# Shaping a small helical binder against a cupin domain

A histidine sits in a loop beside a stretch of beta strands on our target, a cupin domain protein from Micrococcaceae. Its ring offers both a flat packing surface and nitrogens for hydrogen bonding, and the starting design, a 70-residue minibinder, laid its second helix against it. All structures and binding outcomes here were computed by prediction, and none was measured in an experiment.

Target sequence: MHLTIAELDQMVAQEWAKASASNNGRSAIAVLKDGRLRHTLITLLTGCKMNDHEKPESATLQVLRGTIVVSWGGESKTIEHGGLYVLPDAIHNVVAIEDSAFLLTSLAG

Starting binder, the first running best: SRRRRARIRRRGREAAAMYERGELSRRERSLFWLFLIMYELTMPGENVDDVTYENLEDLLDEIFEDIRRR

The predicted pose of the binder on its target:
Amino acid sequence: MHLTIAELDQMVAQEWAKASASNNGRSAIAVLKDGRLRHTLITLLTGCKMNDHEKPESATLQVLRGTIVVSWGGESKTIEHGGLYVLPDAIHNVVAIEDSAFLLTSLAG
Amino acid sequence: SRRRRARIRRRGREAAAMYERGELSRRERSLFWLFLIMYELTMPGENVDDVTYENLEDLLDEIFEDIRRR
């Protein structure tokens, strides 16, 4: 299975609409699964954040739209659209500084 | 059924405690982490029936086979 850029853009628009209708300004949807590989599309409206969780295995995120700030242990990293980042091992949070969509890639199973 | 859902919630809390204590297998831990992410982001309530990834791996292999019952 694969997604075209147009299909992914449609999913982003749909997830933003869900985030806008939600009480917490957030949404996520499974995009692709292959073996243990998981791609999850996450949207955050401006000012909304994702809770900290320590990753159990390798995980990355890539910003598709907008800009996010990843923070951990007094450190932070701002990631603009197109940026690809390996999630830190430490407990962290993600805050959107504009309406954002990013792709979380992880291993599960 | 409501009894099944109550059991699942109780087992989910057990699994969360085990996650924090490092008592889950590698497979269990990786699945539960993804569940935490999906649950917190996609579900405005506690309704896990709509979780993706094939009902989140058959609801975490029906919560780790009723937390490893024999």
């Amino acid at each position: 299975m694969h997604l075209t850029i147009a299909e992914l853009d449609q999913m982003v628009a749909q997830e933003w609409a869900k985030a806008s209708a939600s009480n917490n300004g957030r949404s996520a949807i499974a995009v692709l699964k292959d073996g243990r590989l998981r791609h999850t599309l996450i949207t955050l409206l401006t000012g909304c954040k994702m809770n900290d969780h320590e990753k159990p295995e390798s995980a990355t995120l890539q910003v598709l739209r907008g800009t996010i700030v990843v923070s951990w242990g007094g450190e932070s990293k701002t990631i603009e659209h197109g940026g690809l980042y390996v999630l830190p091992d430490a407990i962290h949070n993600v805050v959107a500084i504009e309406d954002s969509a990013f792709l979380l890639t992880s291993l599960a199973g | 059924s409501r009894r099944r859902r109550a059991r699942i919630r109780r087992r989910g809390r057990e699994a969360a405690a085990m996650y924090e204590r490092g008592e889950l297998s590698r497979r269990e831990r990786s699945l539960f982490w993804l569940f935490l992410i999906m649950y917190e982001l996609t579900m405005p309530g506690e309704n896990v029936d709509d979780v993706t990834y094939e009902n989140l791996e058959d609801l975490l292999d029906e919560i780790f086979e009723d937390i490893r019952r024999r």

## 1. Valine at position 34

With valine in place of the binder's Leu34, predicted binding was worse. Leucine had rested against target Arg38 from helix 2, whereas the variant could not be placed reliably. Valine is shorter and less comfortable in a helix, and either property may have mattered.

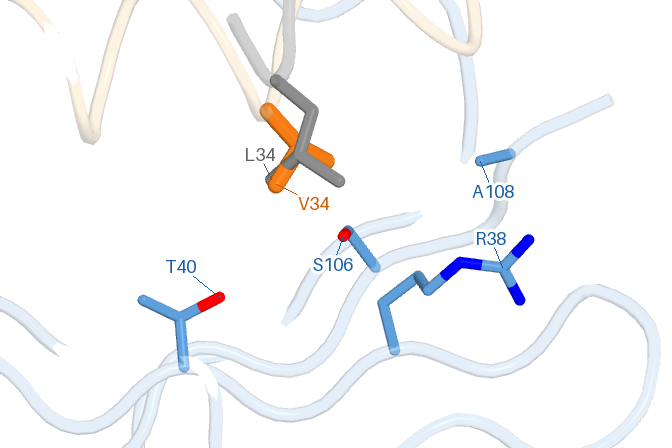
Valine (orange) in place of Leu34 (gray), with target Arg38, Thr40, Ser106 and Ala108 in blue. Only one of the repeated predictions is pictured each time, with dashes for its possible hydrogen bonds; only those that persist from model to model count as bonds in the text.

## 2. Glutamate at position 29

Given glutamate in place of Arg29, affinity was expected to decrease. This helix 2 arginine had leaned on target Pro56, and no convincing complex emerged without it. A negative charge may be unwelcome so near the target's Glu54.

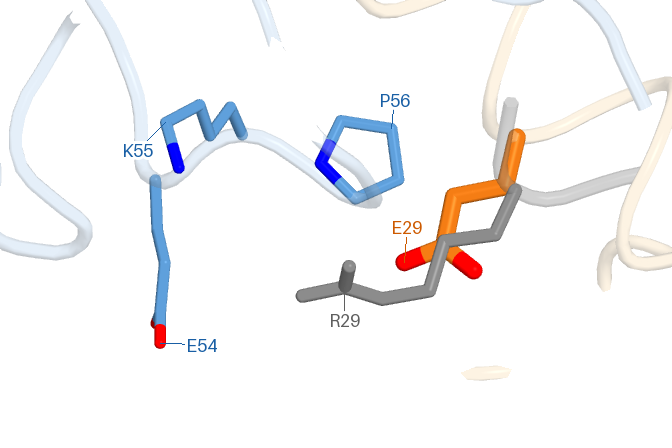
Glutamate in place of Arg29, beside target Glu54, Lys55 and Pro56.

## 3. Leucine at position 53

Relative to the running best, leucine in place of Tyr53 weakened the predicted association. The tyrosine, on helix 3, had no consistent target contact and the variant's placement was uncertain, so contacts did not explain the loss.

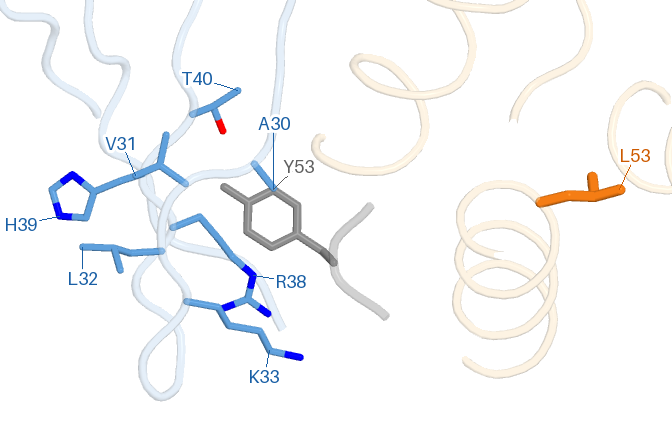
Leucine in place of Tyr53, overlaid on the earlier design's pose near target Ala30, Lys33, Arg38 and Thr40.

## 4. Positions 36, 40 and 53

Introduced together, histidine in place of Leu36, tyrosine in place of Glu40 and asparagine in place of Tyr53 produced a loss in modelled binding. Leu36 had lain against the target's loop histidine, His53, while Glu40 hydrogen-bonded to it. The variant had no dependable pose. Disturbing both partners of that ring was a possible cause, though no replacement was isolated.

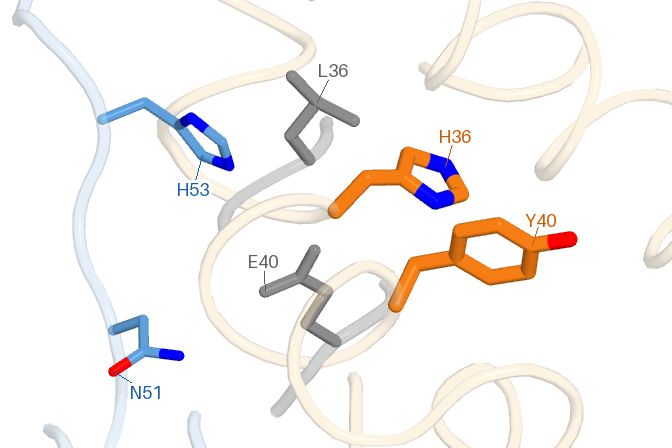
Tyrosine in place of Glu40 and histidine in place of Leu36, near target Asn51 and His53.

## 5. Positions 30, 40 and 53

After tyrosine went in place of Ser30, asparagine in place of Glu40 and tryptophan in place of Tyr53, predicted affinity roughly held. The binder shifted, and its side chains gave up hydrogen bonds to target Gly109 and His53. In exchange, Tyr30 lay along target residues 107 to 109, and Trp53 reached target Ala28, Ile29 and Thr40. Gains perhaps offset losses, and the starting design remained the running best.

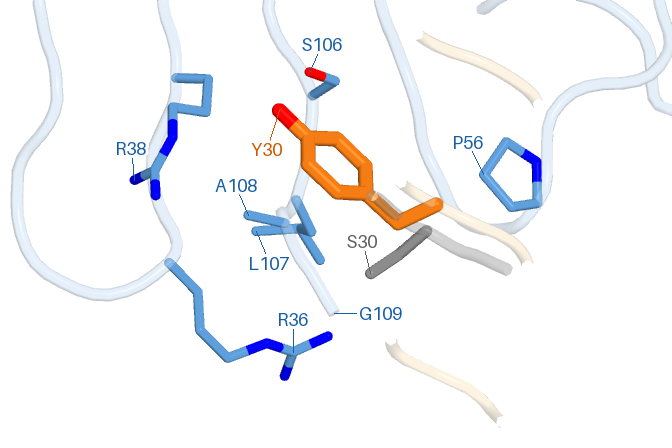
Tyrosine in place of Ser30, with target Pro56, Leu107, Ala108 and Gly109.

## 6. Positions 30, 34 and 42

With isoleucine in place of Ser30, threonine in place of Leu34 and isoleucine in place of Thr42, predicted binding was far worse. The original residues had touched target Ala108, Arg38 and Ala28 respectively, but the new contacts could not be trusted. All three newcomers branch close to the backbone, two more than before, which may have strained helix 2.

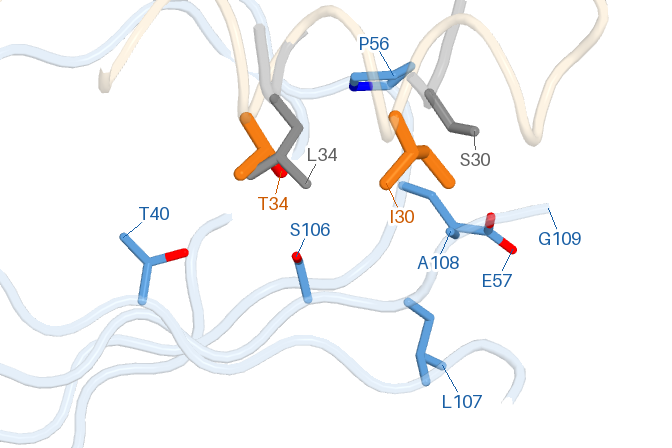
Isoleucine in place of Ser30 and threonine in place of Leu34, near target Thr40, Pro56 and Ala108.

## 7. Histidine at position 30

Histidine in place of Ser30 was expected to lower affinity. Serine had hydrogen-bonded to the backbone of target Gly109, and the variant found no clear docking position. Losing that bond may have hurt. Bulk alone seemed an incomplete explanation, since tyrosine had been tolerated alongside other replacements in variant 5.

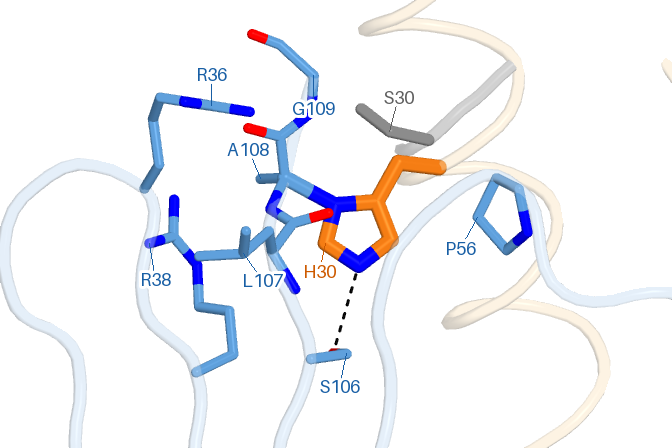
Histidine in place of Ser30, near target Pro56, Ala108 and Gly109.

## 8. Positions 36, 45 and 46

Compared with the running best, arginine in place of Leu36, asparagine in place of Gly45 and aspartate in place of Glu46 strengthened the predicted association. The new arginine only grazed target His53, and loop positions 45 and 46 had no lasting target contact before or after.

Elsewhere, target Glu54 gained a side-chain hydrogen bond from binder Tyr19 and a salt bridge from binder Arg29, while binder Ile37 settled against the target histidine. The benefit may therefore have been indirect, and no one replacement could claim it. All three were carried into the new running best.

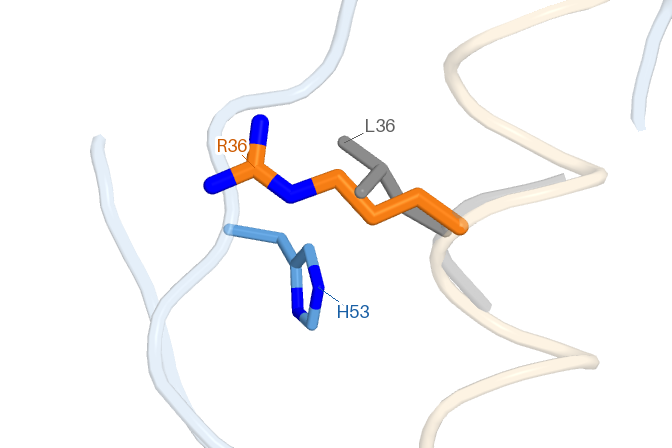
Arginine in place of Leu36, beside target His53.

## 9. Leucine at position 18

Introduced into the running best, leucine in place of Met18 produced essentially no net change in computed binding. Neither side chain engaged the target steadily from helix 1, although binder Ile37 lost touch with target Leu104. The replacement was not kept.

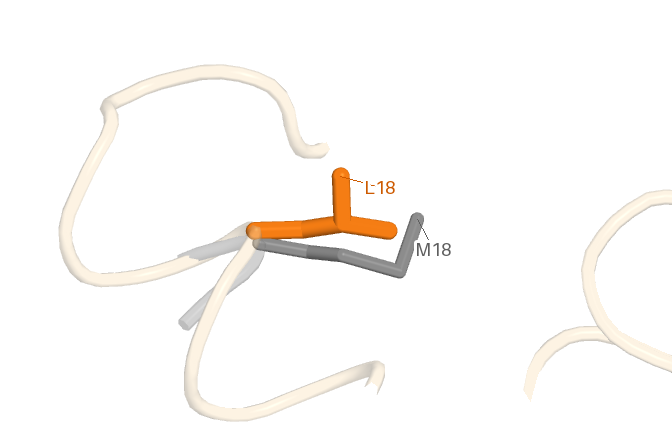
Leucine in place of Met18, with no target residue close enough to draw.

## 10. Alanine at position 34

As a result of alanine in place of Leu34, predicted affinity fell sharply. No reliable complex remained to compare with leucine's packing against target Arg38. Together with the valine and threonine variants, this suggested that the position needs leucine's reach, since alanine suits a helix well.

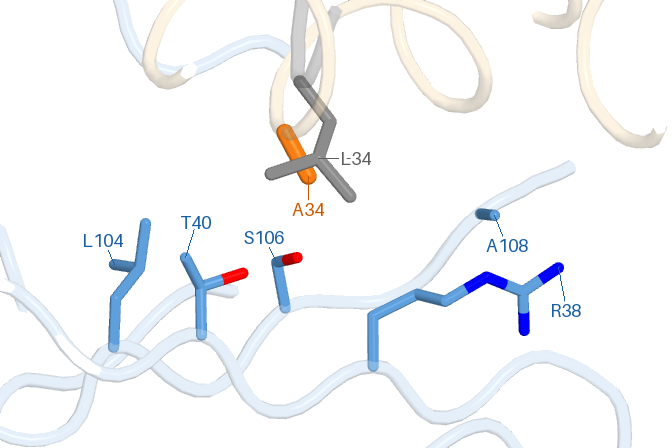
Alanine in place of Leu34, near target Arg38, Thr40, Leu104 and Ser106.

## 11. Positions 30, 38 and 42

With tyrosine in place of Ser30, leucine in place of Met38 and phenylalanine in place of Thr42, modelled binding was much worse. Met38 had touched target Ile29, Ala30 and Thr40, and Thr42 had sat against target Ser27 and Ala28. A large ring might have crowded that strand, but the pose was uncertain and the blame could not be divided.

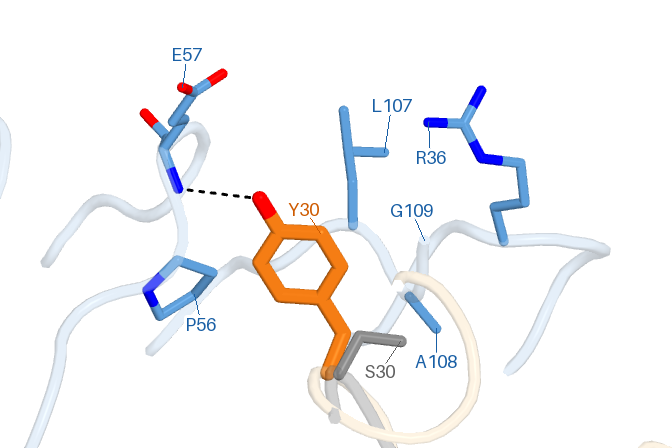
Tyrosine in place of Ser30, near target Pro56, Glu57, Ala108 and Gly109.

## 12. Lysine at position 38

Given lysine in place of Met38, affinity was expected to increase greatly. Lysine kept methionine's contact with target Thr40 but let go of target Ile29 and Ala30. Meanwhile, binder Trp33 gained packing against target His53 and Lys55, the two recent links to target Glu54 disappeared, and binder Arg27 approached the similarly charged target Arg38.

This mixed exchange did not fully explain so large a gain. Lysine can pack with its carbon chain while its charged tip stays in water, which perhaps let helix 2 seat better. The variant became the running best.

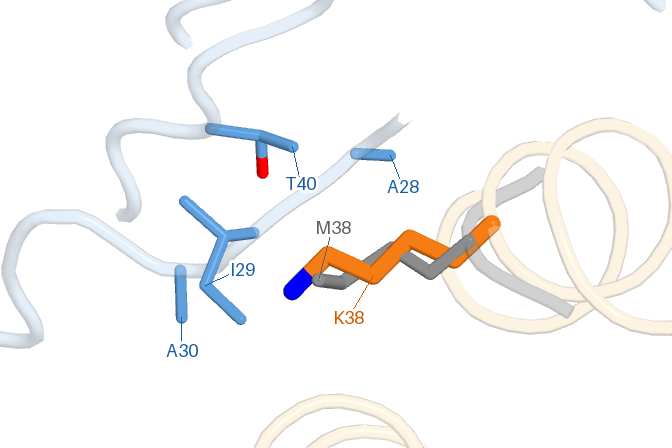
Lysine in place of Met38, with target Ala28, Ile29, Ala30 and Thr40.

## 13. Valine at position 42

Relative to the running best, valine in place of Thr42 greatly weakened the predicted association. Threonine had nestled against target Ser27 and Ala28, while the variant had no trustworthy placement. Valine has nearly the same shape, with a methyl for the hydroxyl, so polarity probably mattered here.

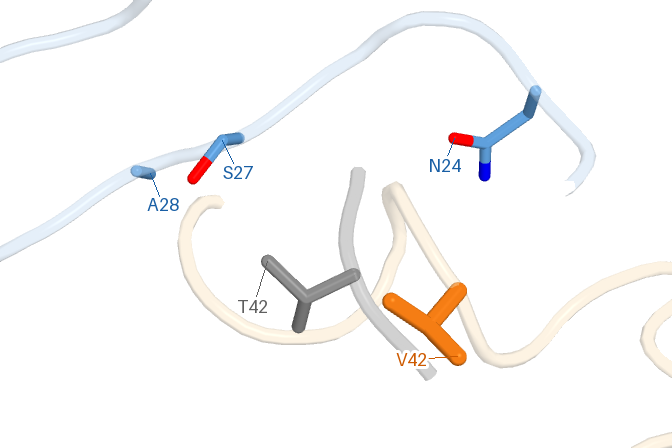
Valine in place of Thr42, near target Asn24, Ser27 and Ala28.

## 14. Positions 36, 55 and 62

Together, methionine in place of binder Arg36, threonine in place of Asn55 and glutamine in place of Glu62 produced a large loss in computed binding. Methionine still lay against target His53, but Thr55 lacked asparagine's hydrogen bond to the backbone of target Ala30. Neutral Gln62 only brushed target Lys33 and Arg38, where glutamate had formed salt bridges. Helix 3 plausibly lost its grip, despite a new bridge from binder Asp58 to target Lys33.

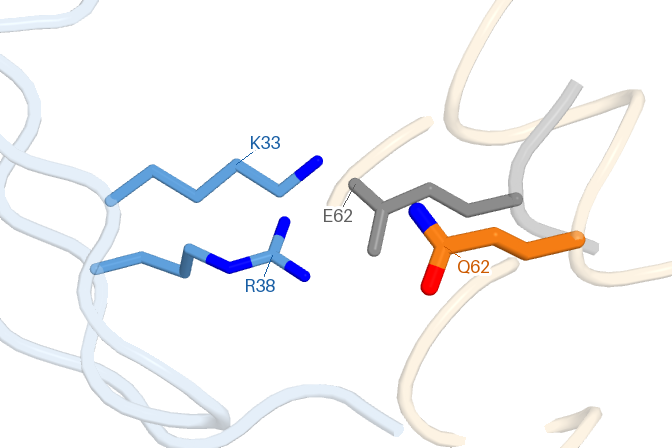
Glutamine in place of Glu62, beside target Lys33 and Arg38.

## 15. Lysine at position 27

As a result of lysine in place of Arg27, predicted affinity dropped steeply. Although close to the positive target Arg38, this helix 2 arginine had hydrogen-bonded to the backbone of target Ala108 and touched target Gly109. Lysine kept the charge but yielded no secure pose, suggesting that arginine's reach and broad hydrogen-bonding tip counted.

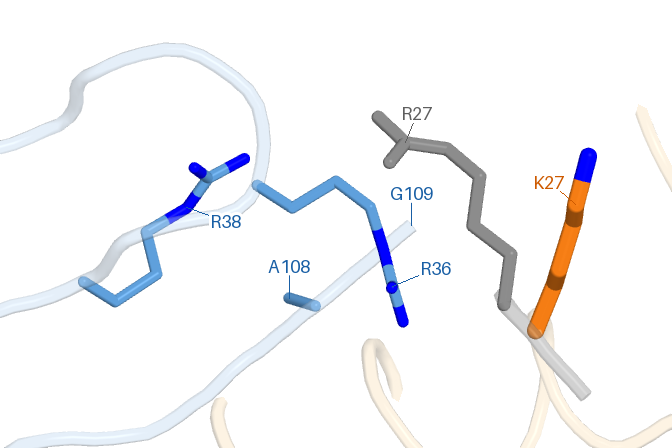
Lysine in place of Arg27, near target Arg36, Arg38, Ala108 and Gly109.

## 16. Positions 31, 41 and 62

With arginine in place of Leu31, serine in place of Leu41 and glycine in place of Glu62, predicted binding was far worse. Arg31 kept leucine's contact with target Ala108 but brought positive charge near target Arg38. Ser41 hydrogen-bonded to target Arg26 yet abandoned the hydrophobic patch of target Ala28, Ile42 and Met50. Glycine erased the salt bridges at position 62. Any of these could have contributed.

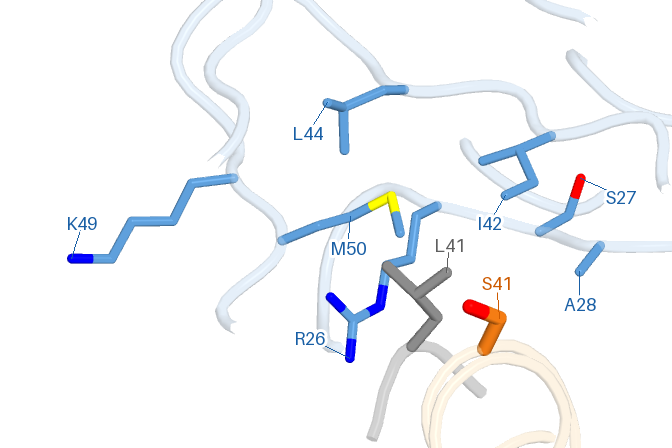
Serine in place of Leu41, with target Arg26, Ala28, Ile42 and Met50.

## 17. Positions 27, 47 and 62

Given tyrosine in place of Arg27, histidine in place of Asn47 and tyrosine in place of Glu62, affinity was expected to fall substantially. The resulting complex was too uncertain to read. Asn47, in the binder's loop, had no regular target partner, so the likelier costs were Arg27's bond to the target backbone and Glu62's charge pairing.

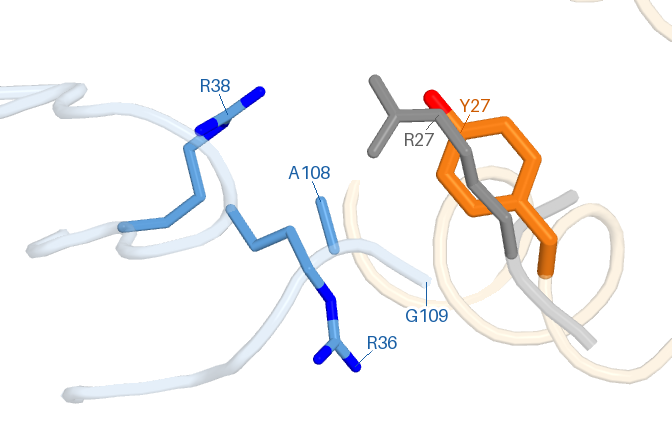
Tyrosine in place of Arg27, near target Arg36, Arg38, Ala108 and Gly109.

## 18. Positions 36, 42 and 47

Against the running best, glutamine in place of binder Arg36, asparagine in place of Thr42 and aspartate in place of Asn47 severely weakened the modelled association. The arginine had contacted target His53, and the threonine target Ser27 and Ala28, but the variant's position was unresolved. Polarity alone may not suffice at position 42, though the accompanying replacements left that open.

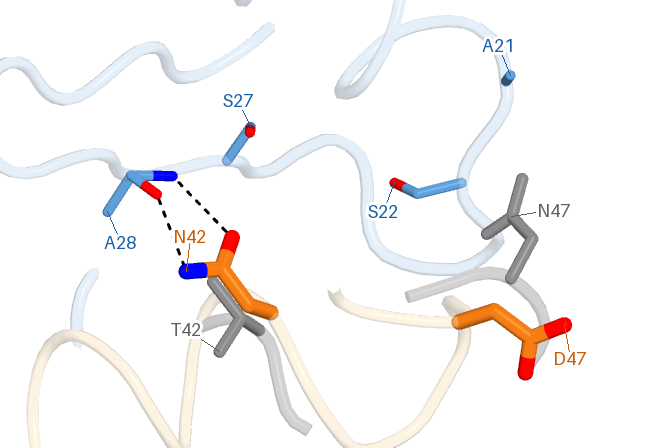
Asparagine in place of Thr42 and aspartate in place of Asn47, near target Ala21, Ser22, Ser27 and Ala28.

## 19. Positions 26, 49 and 62

Introduced into the running best, asparagine in place of binder Arg26, serine in place of Asp49 and aspartate in place of Glu62 produced a large predicted loss in binding. The originals had all formed salt bridges: the first with target Glu57, the second with target Lys18, and the third with target Lys33 and Arg38. No credible pose emerged, perhaps because two charges were removed and the third lost reach.

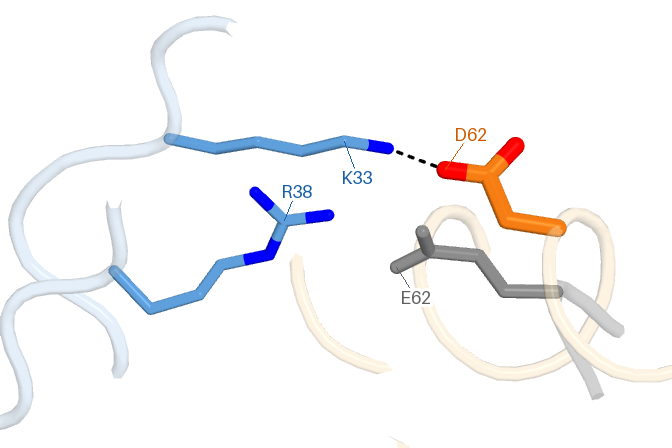
Aspartate in place of Glu62, beside target Lys33 and Arg38.

## What this target wants from a binder

The best design overall was variant 12, predicted to bind far better than the start. It carried the replacements Arg36, Lys38, Asn45 and Asp46.

Final binder: SRRRRARIRRRGREAAAMYERGELSRRERSLFWLFRIKYELTMPNDNVDDVTYENLEDLLDEIFEDIRRR

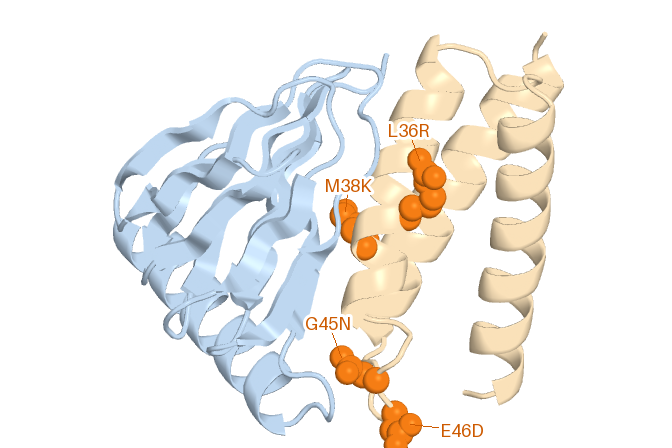
The whole final complex, with the target pale blue, the binder pale orange and side chains that differ from the start as orange spheres.

The predictions favored an interface built around helix 2. The binder's large aromatic Trp33 lay among target His53, Pro56, Leu87 and Leu104, its Leu41 covered the patch around target Ile42 and Met50, and its Glu40 hydrogen-bonded to target His53. Single replacements gave the firmest evidence, favoring lysine over methionine at binder position 38, arginine at 27 and 29, serine at 30, leucine at 34, threonine at 42 and, on helix 3, tyrosine at 53.

Around that core, the predictions favored complementary polar groups, though these were only changed in combination. Binder Arg26 paired with target Glu57, binder Asp49 with target Lys18, and binder Glu62 with target Lys33 and Arg38. In the final model, binder Asn45 and Asn55 both hydrogen-bonded to the target's backbone.

The predictions argued against shortening the binder's interface leucines, reversing the charge at position 29 or stripping away its outer salt bridges. They also disfavored two seemingly gentle replacements, lysine in place of Arg27 and valine in place of Thr42, where matching charge or shape alone was not enough.